Mutating an antibody Fv against a Phytophthora RNase H type-1 domain-containing protein

The target was an RNase H type-1 domain-containing protein from Phytophthora, with the sequence: MRRAVAVVEKALATPWVLRTDGIVATPTRYLLFFDGGSRGNPGPGGSGAVIVALGSTVVDCRVCWVASMSYAAKKTTNNVAENMGLLTGLRACQQHKWGPVHVVGDSQVIIRQQKSRIPPKATHLKSLYWQSRRLADQVRILSWQHHLRAFNTAADSLANVAMDSKHSIQQDPNVFPSAKWKETLAKAANDLAHWRENNPDEAPSGAGADPV

The starting Fv, its heavy and light chains each numbered sequentially, was: VH: EVQLQESGPSLVKPSQTLSLTCSVTGDSLELVHWSWIRKFPGNKLEYMGYILLQGVPSYHPSLKSRISITRDTSKNQYYLQLNSVTTEDTATYYCARGRGQYWGQGTSVTVSS VL: DIVLTQSPATLSVTPGDSVSLSCRASQSKDNILHWYQQKSHESPRLLIKYASQRASGIPSRFSGSGSGTDFTLSINSVETEDFGMYFCQQFDSSLATFGGGTKLEIK

Structure prediction before any mutation:
């Protein structure tokens, strides 16, 4: 009984480490979750993006970027804020040379537009579409996938924080870890698990993703 | 192919702790939900909770005070601990990958004095 | 919490009959509804994902429909291997819930 408790306590105390020795030495691809929203629609807006570096094994992952971006100084719509979330995530990928990328969002409209390469009809959204399209082509997109809001919780949380705080921040949550990112990282782990369950053929069997 | 196998005692006395092991073979524990589910007499299913490989668990609210789900990646196993059992905990216990994508064979546990 | 109500509790049929099983959710949670089958002395298996998507390897006689709070599993021309329990399930990031089950039995 005391030995069993000690084993459980030791397992729980083990650092958060990936099974392949807990190191993502060379990521082979990335996973971007994005979201956005506004209070009132239209109203104060915010967007969120989370980027996960994925390595050569099924357990090799690390959240490498979080973005919580406020647009609360001006009124915006949910649709604009969601597009800004995508744009924010893709800009980070382009700037850090993170590619190729799987993209996940809970806007079926935006996912469909990018997947089909058909721009929105609304003029104010066309500019955002083309900016995102250009970045997506530069970083190389492996897939566009719609997830329900219940499975895009980290990016949603970051958007809500931005709307409420009216402050923007984006950073590598591992360089300056704090209690600030603990909830976001837990949500991202859950969103990642859902993505893994729905994309079993993407998991490497000792090989990376197929070339495009 | 991934396979799951439950192991542990088939009989536990009231007030004791039920401890079960899920052994995963055919591949390693990966970044998905690793679940425990039980089926009561009368064919009612209850989702007990999960653990993520990163060590983040989630539990059914009715069990939260007495359940623990843990993992050991070096052994490719994860565990259920249910404290202070009663006859109401008599059930077949399953481990499952995801929310039920793949299920173990199940292990029957009777709580009886 | 979401409550899933399955009806009928038991359905007695002859092989070759076509049947429908009902699952009603206490609140709408998009189409996050899965169907499972459990035959005697076997573990459950996934039949239908997201209300209407047949899981890999599941025969075409099984189909799912519905949205919002009302969902249906249909079996066209029941075969002898289809008898057993059927469960619906919904879930979010922290919880999953099963319906009470429908027993499909031979008449």
């Amino acid at each position: 009984m005391r030995r069993a408790v000690a084993v459980v306590e030791k397992a729980l105390a083990t650092p958060w480490v990936l099974r392949t020795d807990g190191i993502v030495a060379t990521p082979t691809r990335y996973l971007l979750f994005f979201d956005g929203g506004s209070r009132g629609n239209p109203g104060p807006g915010g967007s969120g993006a989370v980027i996960v570096a994925l390595g050569s094994t099924v357990v090799d992952c690390r959240v490498c970027w979080v973005a919580s971006m406020s647009y609360a100084a001006k009124k915006t719509t949910n649709n604009v804020a969601e597009n800004m979330g995508l744009l924010t995530g893709l800009r980070a990928c382009q700037q850090h040379k993170w590619g190729p990328v799987h993209v996940v969002g809970d806007s079926q409209v935006i996912i469909r537009q990018q997947k089909s390469r058909i721009p929105p009809k609304a003029t104010h959204l066309k500019s955002l579409y083309w900016q995102s399209r250009r970045l997506a082509d530069q970083v190389r997109i492996l897939s566009w996938q719609h997830h329900l809001r219940a499975f895009n919780t980290a990016a949603d949380s970051l958007a809500n924080v931005a709307m409420d705080s009216k402050h923007s921040i984006q950073q590598d949550p591992n360089v300056f870890p704090s209690a600030k990112w603990k909830e976001t990282l837990a949500k991202a782990a859950n969103d990642l698990a859902h993505w893994r369950e729905n994309n079993p053929d993407e998991a490497p069997s000792g090989a990376g993703a197929d070339p495009v | 192919e991934v396979q799951l196998q439950e192991s542990g005692p088939s009989l536990v006395k009231p007030s004791q702790t039920l401890s079960l092991t899920c052994s995963v073979t055919g591949d390693s524990l990966e970044l998905v939900h690793w679940s425990w589910i039980r089926k009561f007499p009368g064919n009612k299913l209850e989702y007990m909770g999960y653990i993520l490989l990163q060590g983040v668990p989630s539990y059914h609210p009715s069990l939260k005070s007495r359940i623990s789900i843990t993992r050991d990646t070096s052994k490719n196993q994860y565990y259920l601990q249910l404290n202070s059992v009663t006859t109401e905990d008599t059930a077949t216990y399953y481990c499952a990958r995801g929310r039920g994508q793949y299920w173990g064979q199940g292990t029957s546990v009777t709580v009886s004095s | 919490d979401i409550v899933l109500t399955q009806s009928p509790a038991t359905l007695s049929v002859t092989p070759g009959d076509s049947v429908s099983l009902s699952c009603r959710a206490s609140q709408s949670k998009d189409n996050i509804l899965h169907w499972y089958q459990q035959k005697s002395h076997e573990s459950p298996r996934l039949l239908i994902k997201y209300a209407s998507q047949r899981a890999s390897g599941i025969p075409s006689r099984f189909s799912g429909s519905g949205s919002g709070t009302d969902f249906t599993l249909s079996i066209n021309s029941v075969e002898t291997e289809d008898f057993g329990m059927y469960f619906c399930q919904q879930f979010d990031s922290s919880l999953a819930t099963f319906g009470g089950g429908t027993k499909l039995e031979i008449k």

All structures here were computed rather than measured, so every effect on binding is a prediction.

Step 1 made heavy E30S + light I32V + light S94Y, which by the model's reckoning gave a stronger binder than the starting design. In CDR-H1, heavy S30 still lay against target V58 but lacked the glutamate's salt bridge to target R196. The smaller light V32 kept target F151 and released L148. Light Y94, replacing a serine with no steady contact, only grazed target K187 and N190, while light S93 lost its backbone hydrogen bond to N190. These contacts, mostly losses, did not explain the gain. The variant became the template for further mutation.

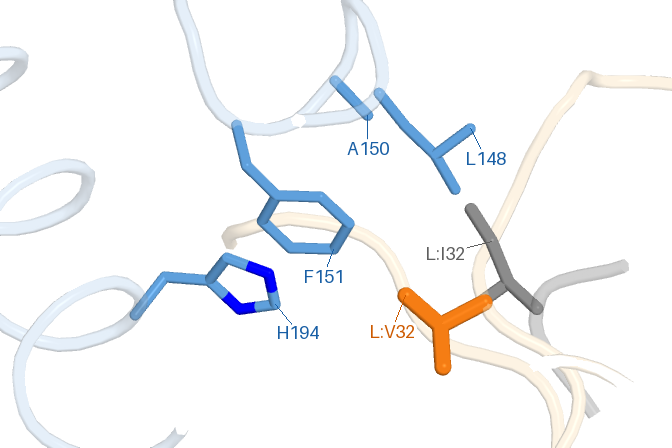
Light I32V near target L148, A150, F151 and H194, with the old side chain gray, the new one orange and target residues blue. In every panel, a dashed line is a polar contact in that particular model; the text goes by what most predictions agree on, which may be fewer bonds.

In step 2, the predicted effect of heavy V56I + light F91I on binding was favorable. Heavy I56 in CDR-H2 reached target A186, which the shorter valine had not steadily touched, and light I91 in CDR-L3 packed against target F151 as the phenylalanine had. The pose shifted: heavy R99 formed a salt bridge with target E197, heavy H33 settled against target N190, and light Y50 traded target N198 for L148. Either mutation could have driven the improvement, and both entered the template.

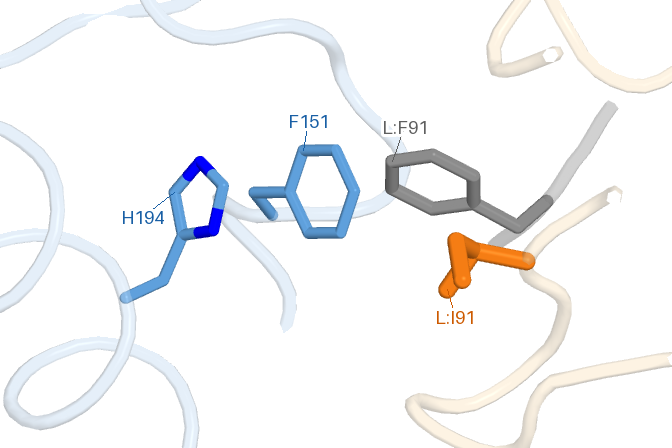
Light F91I beside target F151 and H194.

Introducing heavy L31I + heavy L53I + heavy Y102F in step 3 was predicted to lower binding sharply. Heavy L31 had covered a hydrophobic patch of target V58, V59 and C61, heavy L53 had shared V59, and heavy Y102 had only brushed target A209. The variant could not be placed reliably on the target. Isoleucine branches closer to the backbone than leucine and may have fitted the patch poorly. The template was kept.

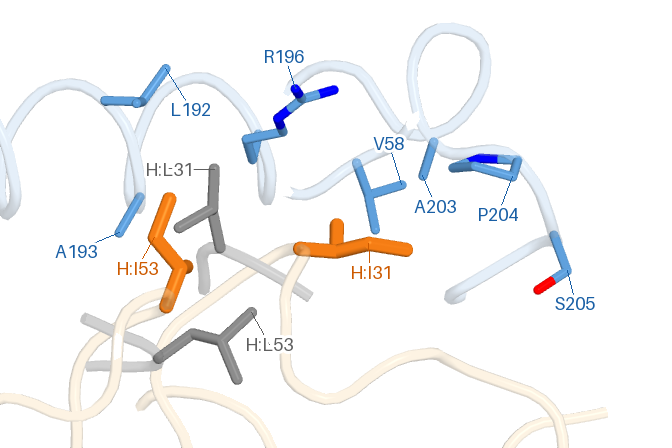
Heavy L31I and L53I, laid onto the template's pose, near target V58, L192, A193 and R196.

Step 4 assessed heavy L53Y + heavy R97P + light Y94R, and the modeled binder fell far short of the template. In the template, light Y94 now packed against target F151, N190 and H194 and hydrogen-bonded to D191, a role that flexible, charged arginine might not fill. Heavy Y53 added bulk where leucine had met target V59. Heavy R97 had no steady target contact, but proline could have distorted CDR-H3. No dependable pose emerged, and the mutations were dropped.

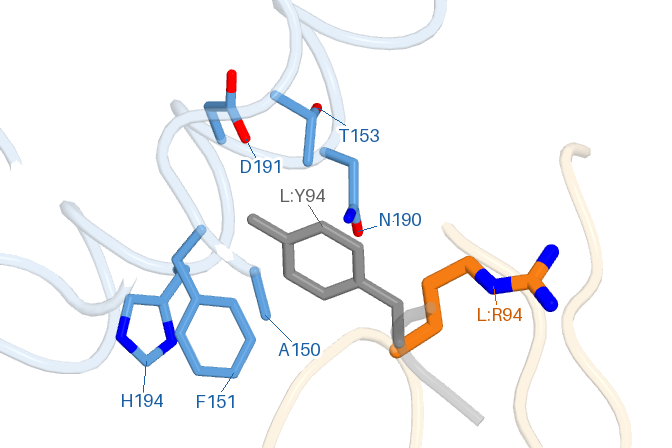
Light Y94R among target F151, N190, D191 and H194.

In step 5, heavy S30I + heavy V32P likely made the Fv a much looser binder than the template. Heavy V32 had rested on target R196 and E197, whereas proline scarcely reached E197. Heavy I30 met target V59 instead of V58. As the pose moved, heavy L31 lost target V59 and C61, and heavy H33 lost its packing against target N190. Proline's constrained backbone may have reshaped CDR-H1. Neither mutation was retained.

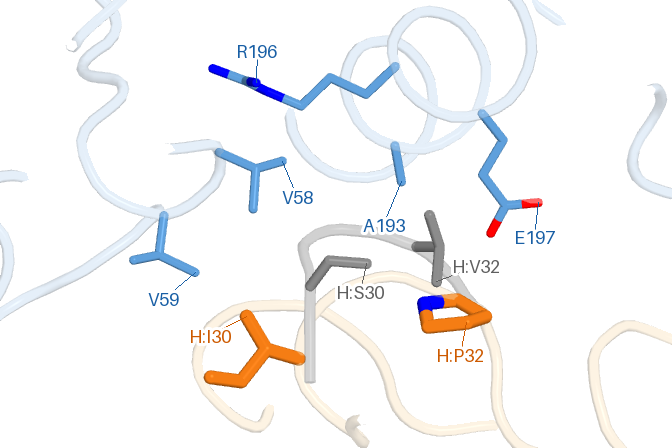
Heavy V32P and S30I near target V58, V59, R196 and E197.

By the model's reckoning, the step 6 variant, heavy L53F + heavy Y102R + light S56Y, was a far weaker binder than the template. It had no trustworthy pose. Heavy Y102 and light S56 had made little or no target contact, so suspicion fell on heavy L53, beside target V59. Isoleucine, tyrosine and phenylalanine there had all accompanied large losses, suggesting a need for leucine's shape, although none was tested alone. The template stood.

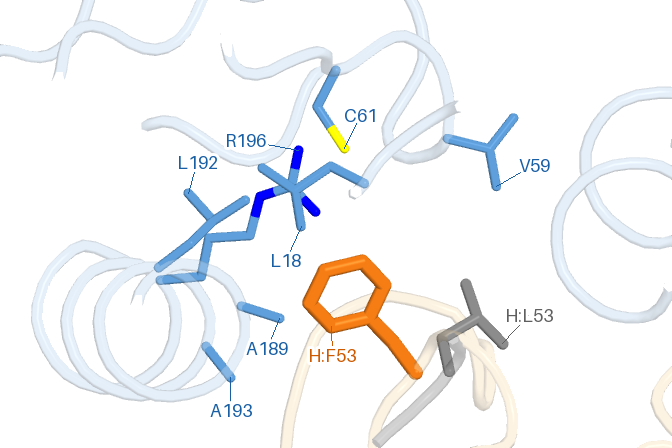
Heavy L53F near target L18, V59, C61 and L192.

In step 7, the computed effect of heavy D27F + heavy L31I + light V32L on binding was severely detrimental. Heavy D27 had no steady target contact to lose, but isoleucine again replaced the heavy-chain leucine on target V58, V59 and C61, and light L32 lengthened a side chain already touching target F151. Either could have spoiled a close fit, but the pose was too uncertain to tell. All three were discarded.

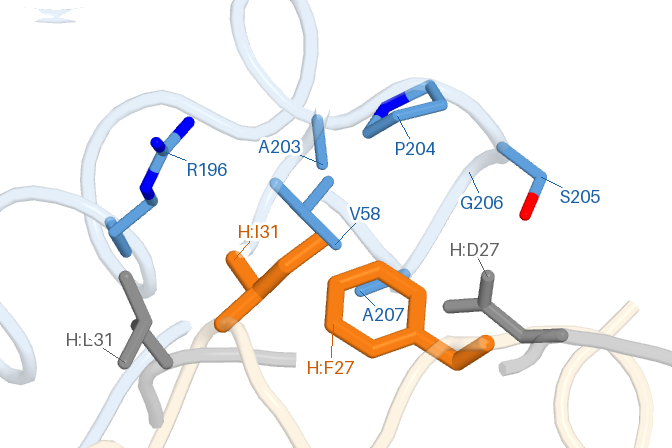
Heavy L31I and D27F, laid onto the template's pose, near target V58, R196 and A203 to A207.

Introducing heavy I56V + light V32I + light Y94S in step 8 was expected to lower binding greatly. All three restored starting residues. Heavy V56 lost target A186, and light S94 lost the tyrosine's packing and its hydrogen bond to target D191, while light I32 regained target L148. The pose shifted, recovering hydrogen bonds from light Y50 to target N198 and light S93 to target N190, but breaking the salt bridge from heavy R99 to target E197. The recovered contacts apparently could not compensate, so the template kept the three earlier mutations, whose value was shown only as a group.

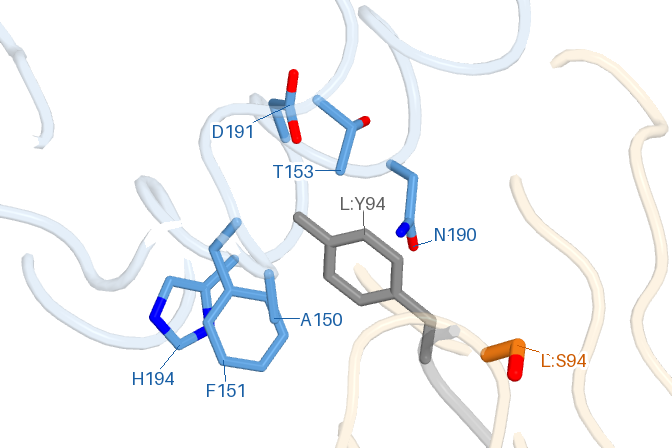
Light Y94S among target F151, N190, D191 and H194.

Assessed in step 9, heavy Y50S + light V32W + light I91V was predicted to underperform the template by a wide margin. Heavy Y50 had both packed against and hydrogen-bonded to target N190, a distance serine probably could not span. Light V32 and I91 had both touched target F151, so tryptophan may have crowded that ring while the shorter valine drew back from it. The model found no reliable pose, and the template was unchanged.

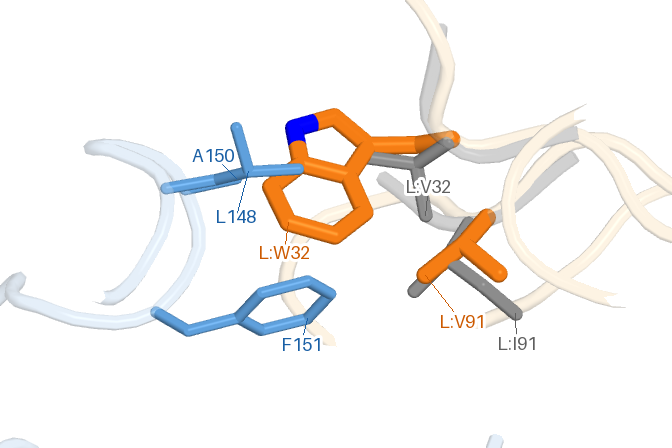
Light V32W and I91V, laid onto the template's pose, beside target L148, A150 and F151.

In step 10, heavy L29V + light S56G + light Y94D likely made binding far looser. Heavy L29 had only skimmed target V58 and V59, and light S56 had no steady contact. Light D94 removed a well-packed ring and put a negative charge near target D191, the tyrosine's hydrogen-bond partner. Repulsion was plausible, but the variant's placement remained unresolved. It was set aside.

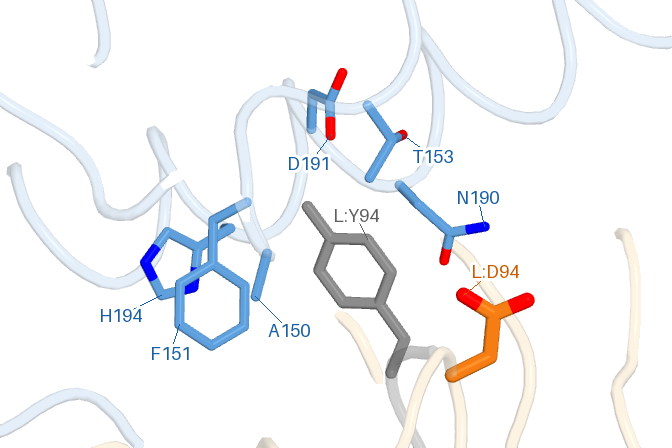
Light Y94D, laid onto the template's pose, among target F151, N190, D191 and H194.

Step 11 made heavy L31V + heavy L52I + light Y94W, by the model's reckoning a much weaker binder than the template. No convincing pose was obtained. Heavy L52 had packed against helical target A189 and N190, and light W94 lacked the hydroxyl that tyrosine could offer target D191. Heavy L31, on the target V58 patch, had once more become a beta-branched residue, a recurring feature that suggested leucine fitted better. The template remained.

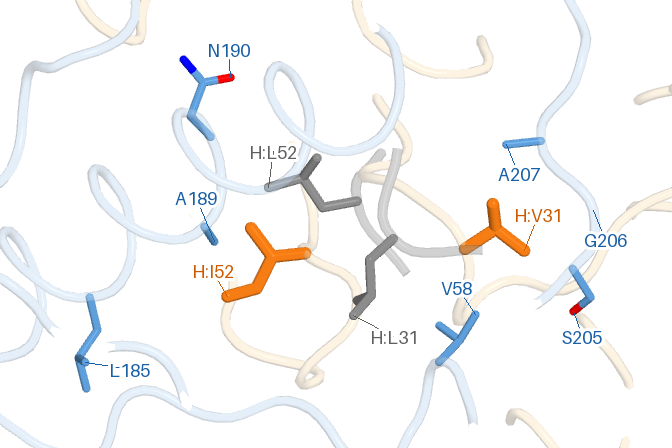
Heavy L31V and L52I near target V58, L185, A189 and N190.

In step 12, the predicted effect of heavy S30D + heavy P57T + light N31S on binding was favorable. Heavy D30 left target V58 to pack against R196 and restore a salt bridge with it. Heavy position 57 made no steady contact before or after, and light S31 gained only a glancing one with target L148. In the shifted pose, heavy L53 reached target L18, heavy Q54 target A189 and light D30 target A150. Heavy L31 and L53 released target V59, and heavy H33 stopped packing against target N190. The charge pair was a plausible, though not isolated, source of the gain. All three mutations joined the template.

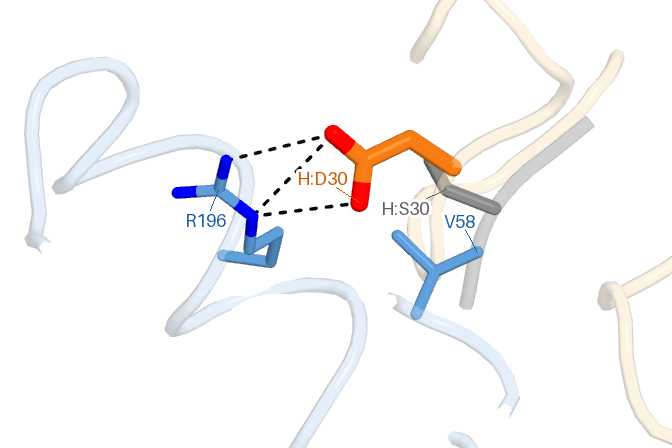
Heavy S30D beside target V58 and R196.

Introducing heavy D30Y + heavy Y50M in step 13 was predicted to lower binding steeply. Uncharged heavy Y30 could not keep the salt bridge to target R196, and heavy M50 had no hydroxyl for the hydrogen bond to target N190. Removing both polar links may explain why no firm pose was found. The pair was rejected.

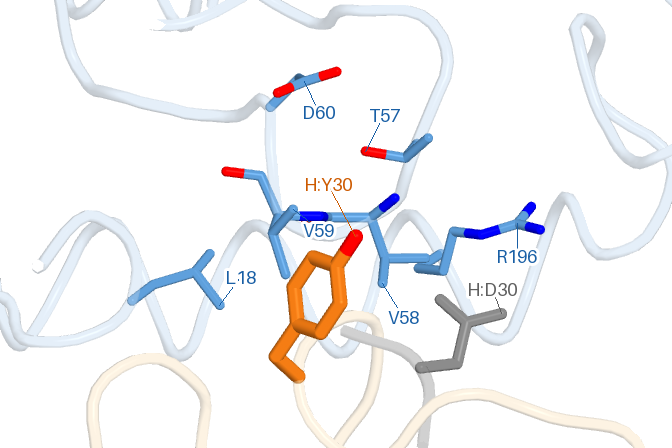
Heavy D30Y, laid onto the template's pose, near target V58, V59, D60 and R196.

Step 14 assessed heavy S28A + heavy Y50G + light L95P, and the modeled binder badly underperformed the template. Its pose was undetermined. Heavy S28 had hardly touched target V58, and light L95 had no steady contact, though proline might have bent CDR-L3. Glycine removed the heavy Y50 side chain altogether. Serine, methionine and glycine there had each accompanied a large loss, consistent with a need to hydrogen-bond to target N190. The template was retained.

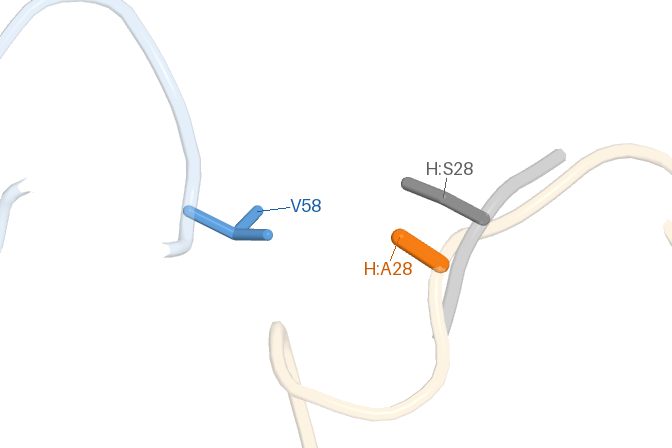
Heavy S28A, laid onto the template's pose, beside target V58.

In step 15, heavy D30S + heavy G98A + light Y94W likely made the Fv a looser binder than the template. Heavy A98 packed against target E197, which glycine had only brushed. Light W94 added target K187 to N190, by then the tyrosine's only packing partner, and a shift returned heavy L53 to target V59. Heavy S30, however, exchanged the salt bridge with target R196 for contact with V58. That loss may have outweighed the added packing, although step 1 had improved despite losing the same bridge. These mutations were not kept.

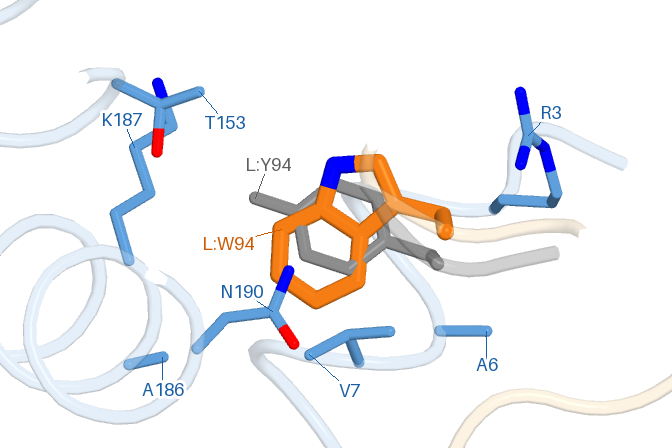
Light Y94W near target T153, A186, K187 and N190.

The best design was therefore the template from step 12, with a confidently modeled interface and much stronger predicted binding than the start. It differed from the start by heavy E30D + V56I + P57T and light N31S + I32V + F91I + S94Y, giving the sequence: VH: EVQLQESGPSLVKPSQTLSLTCSVTGDSLDLVHWSWIRKFPGNKLEYMGYILLQGITSYHPSLKSRISITRDTSKNQYYLQLNSVTTEDTATYYCARGRGQYWGQGTSVTVSS VL: DIVLTQSPATLSVTPGDSVSLSCRASQSKDSVLHWYQQKSHESPRLLIKYASQRASGIPSRFSGSGSGTDFTLSINSVETEDFGMYFCQQIDSYLATFGGGTKLEIK

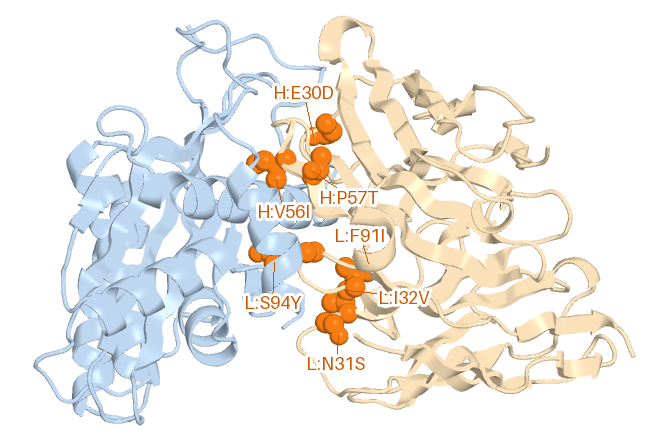
The whole final complex, with the target pale blue, the binder pale orange and side chains that differ from the start as orange spheres.

Since mutations always came in groups, the preferences of single positions remained inferences. Along the target helix from A186 to N198, the predictions favored polar side chains that could reach their partners: heavy H33 and Y50 hydrogen-bonding to target N190, heavy H33 also to target E197, light Y50 to target H194 and N198, and a short acidic heavy D30 opposite target R196. Aliphatic heavy V32, L52 and I56 and aromatic light Y94 packed along the same helix.

On either side, the predictions favored leucines at heavy 31 and 53 for the hydrophobic surface of target L18, V58, C61 and L192, and compact light V32 and I91 for target F151, with light D30 and S93 hydrogen-bonding to the neighboring target backbone. They disfavored variants with beta-branched residues at heavy 31 or 53, aromatics at heavy 53, proline at heavy 32, larger residues at light 32, or any tested replacement of heavy Y50 or light Y94.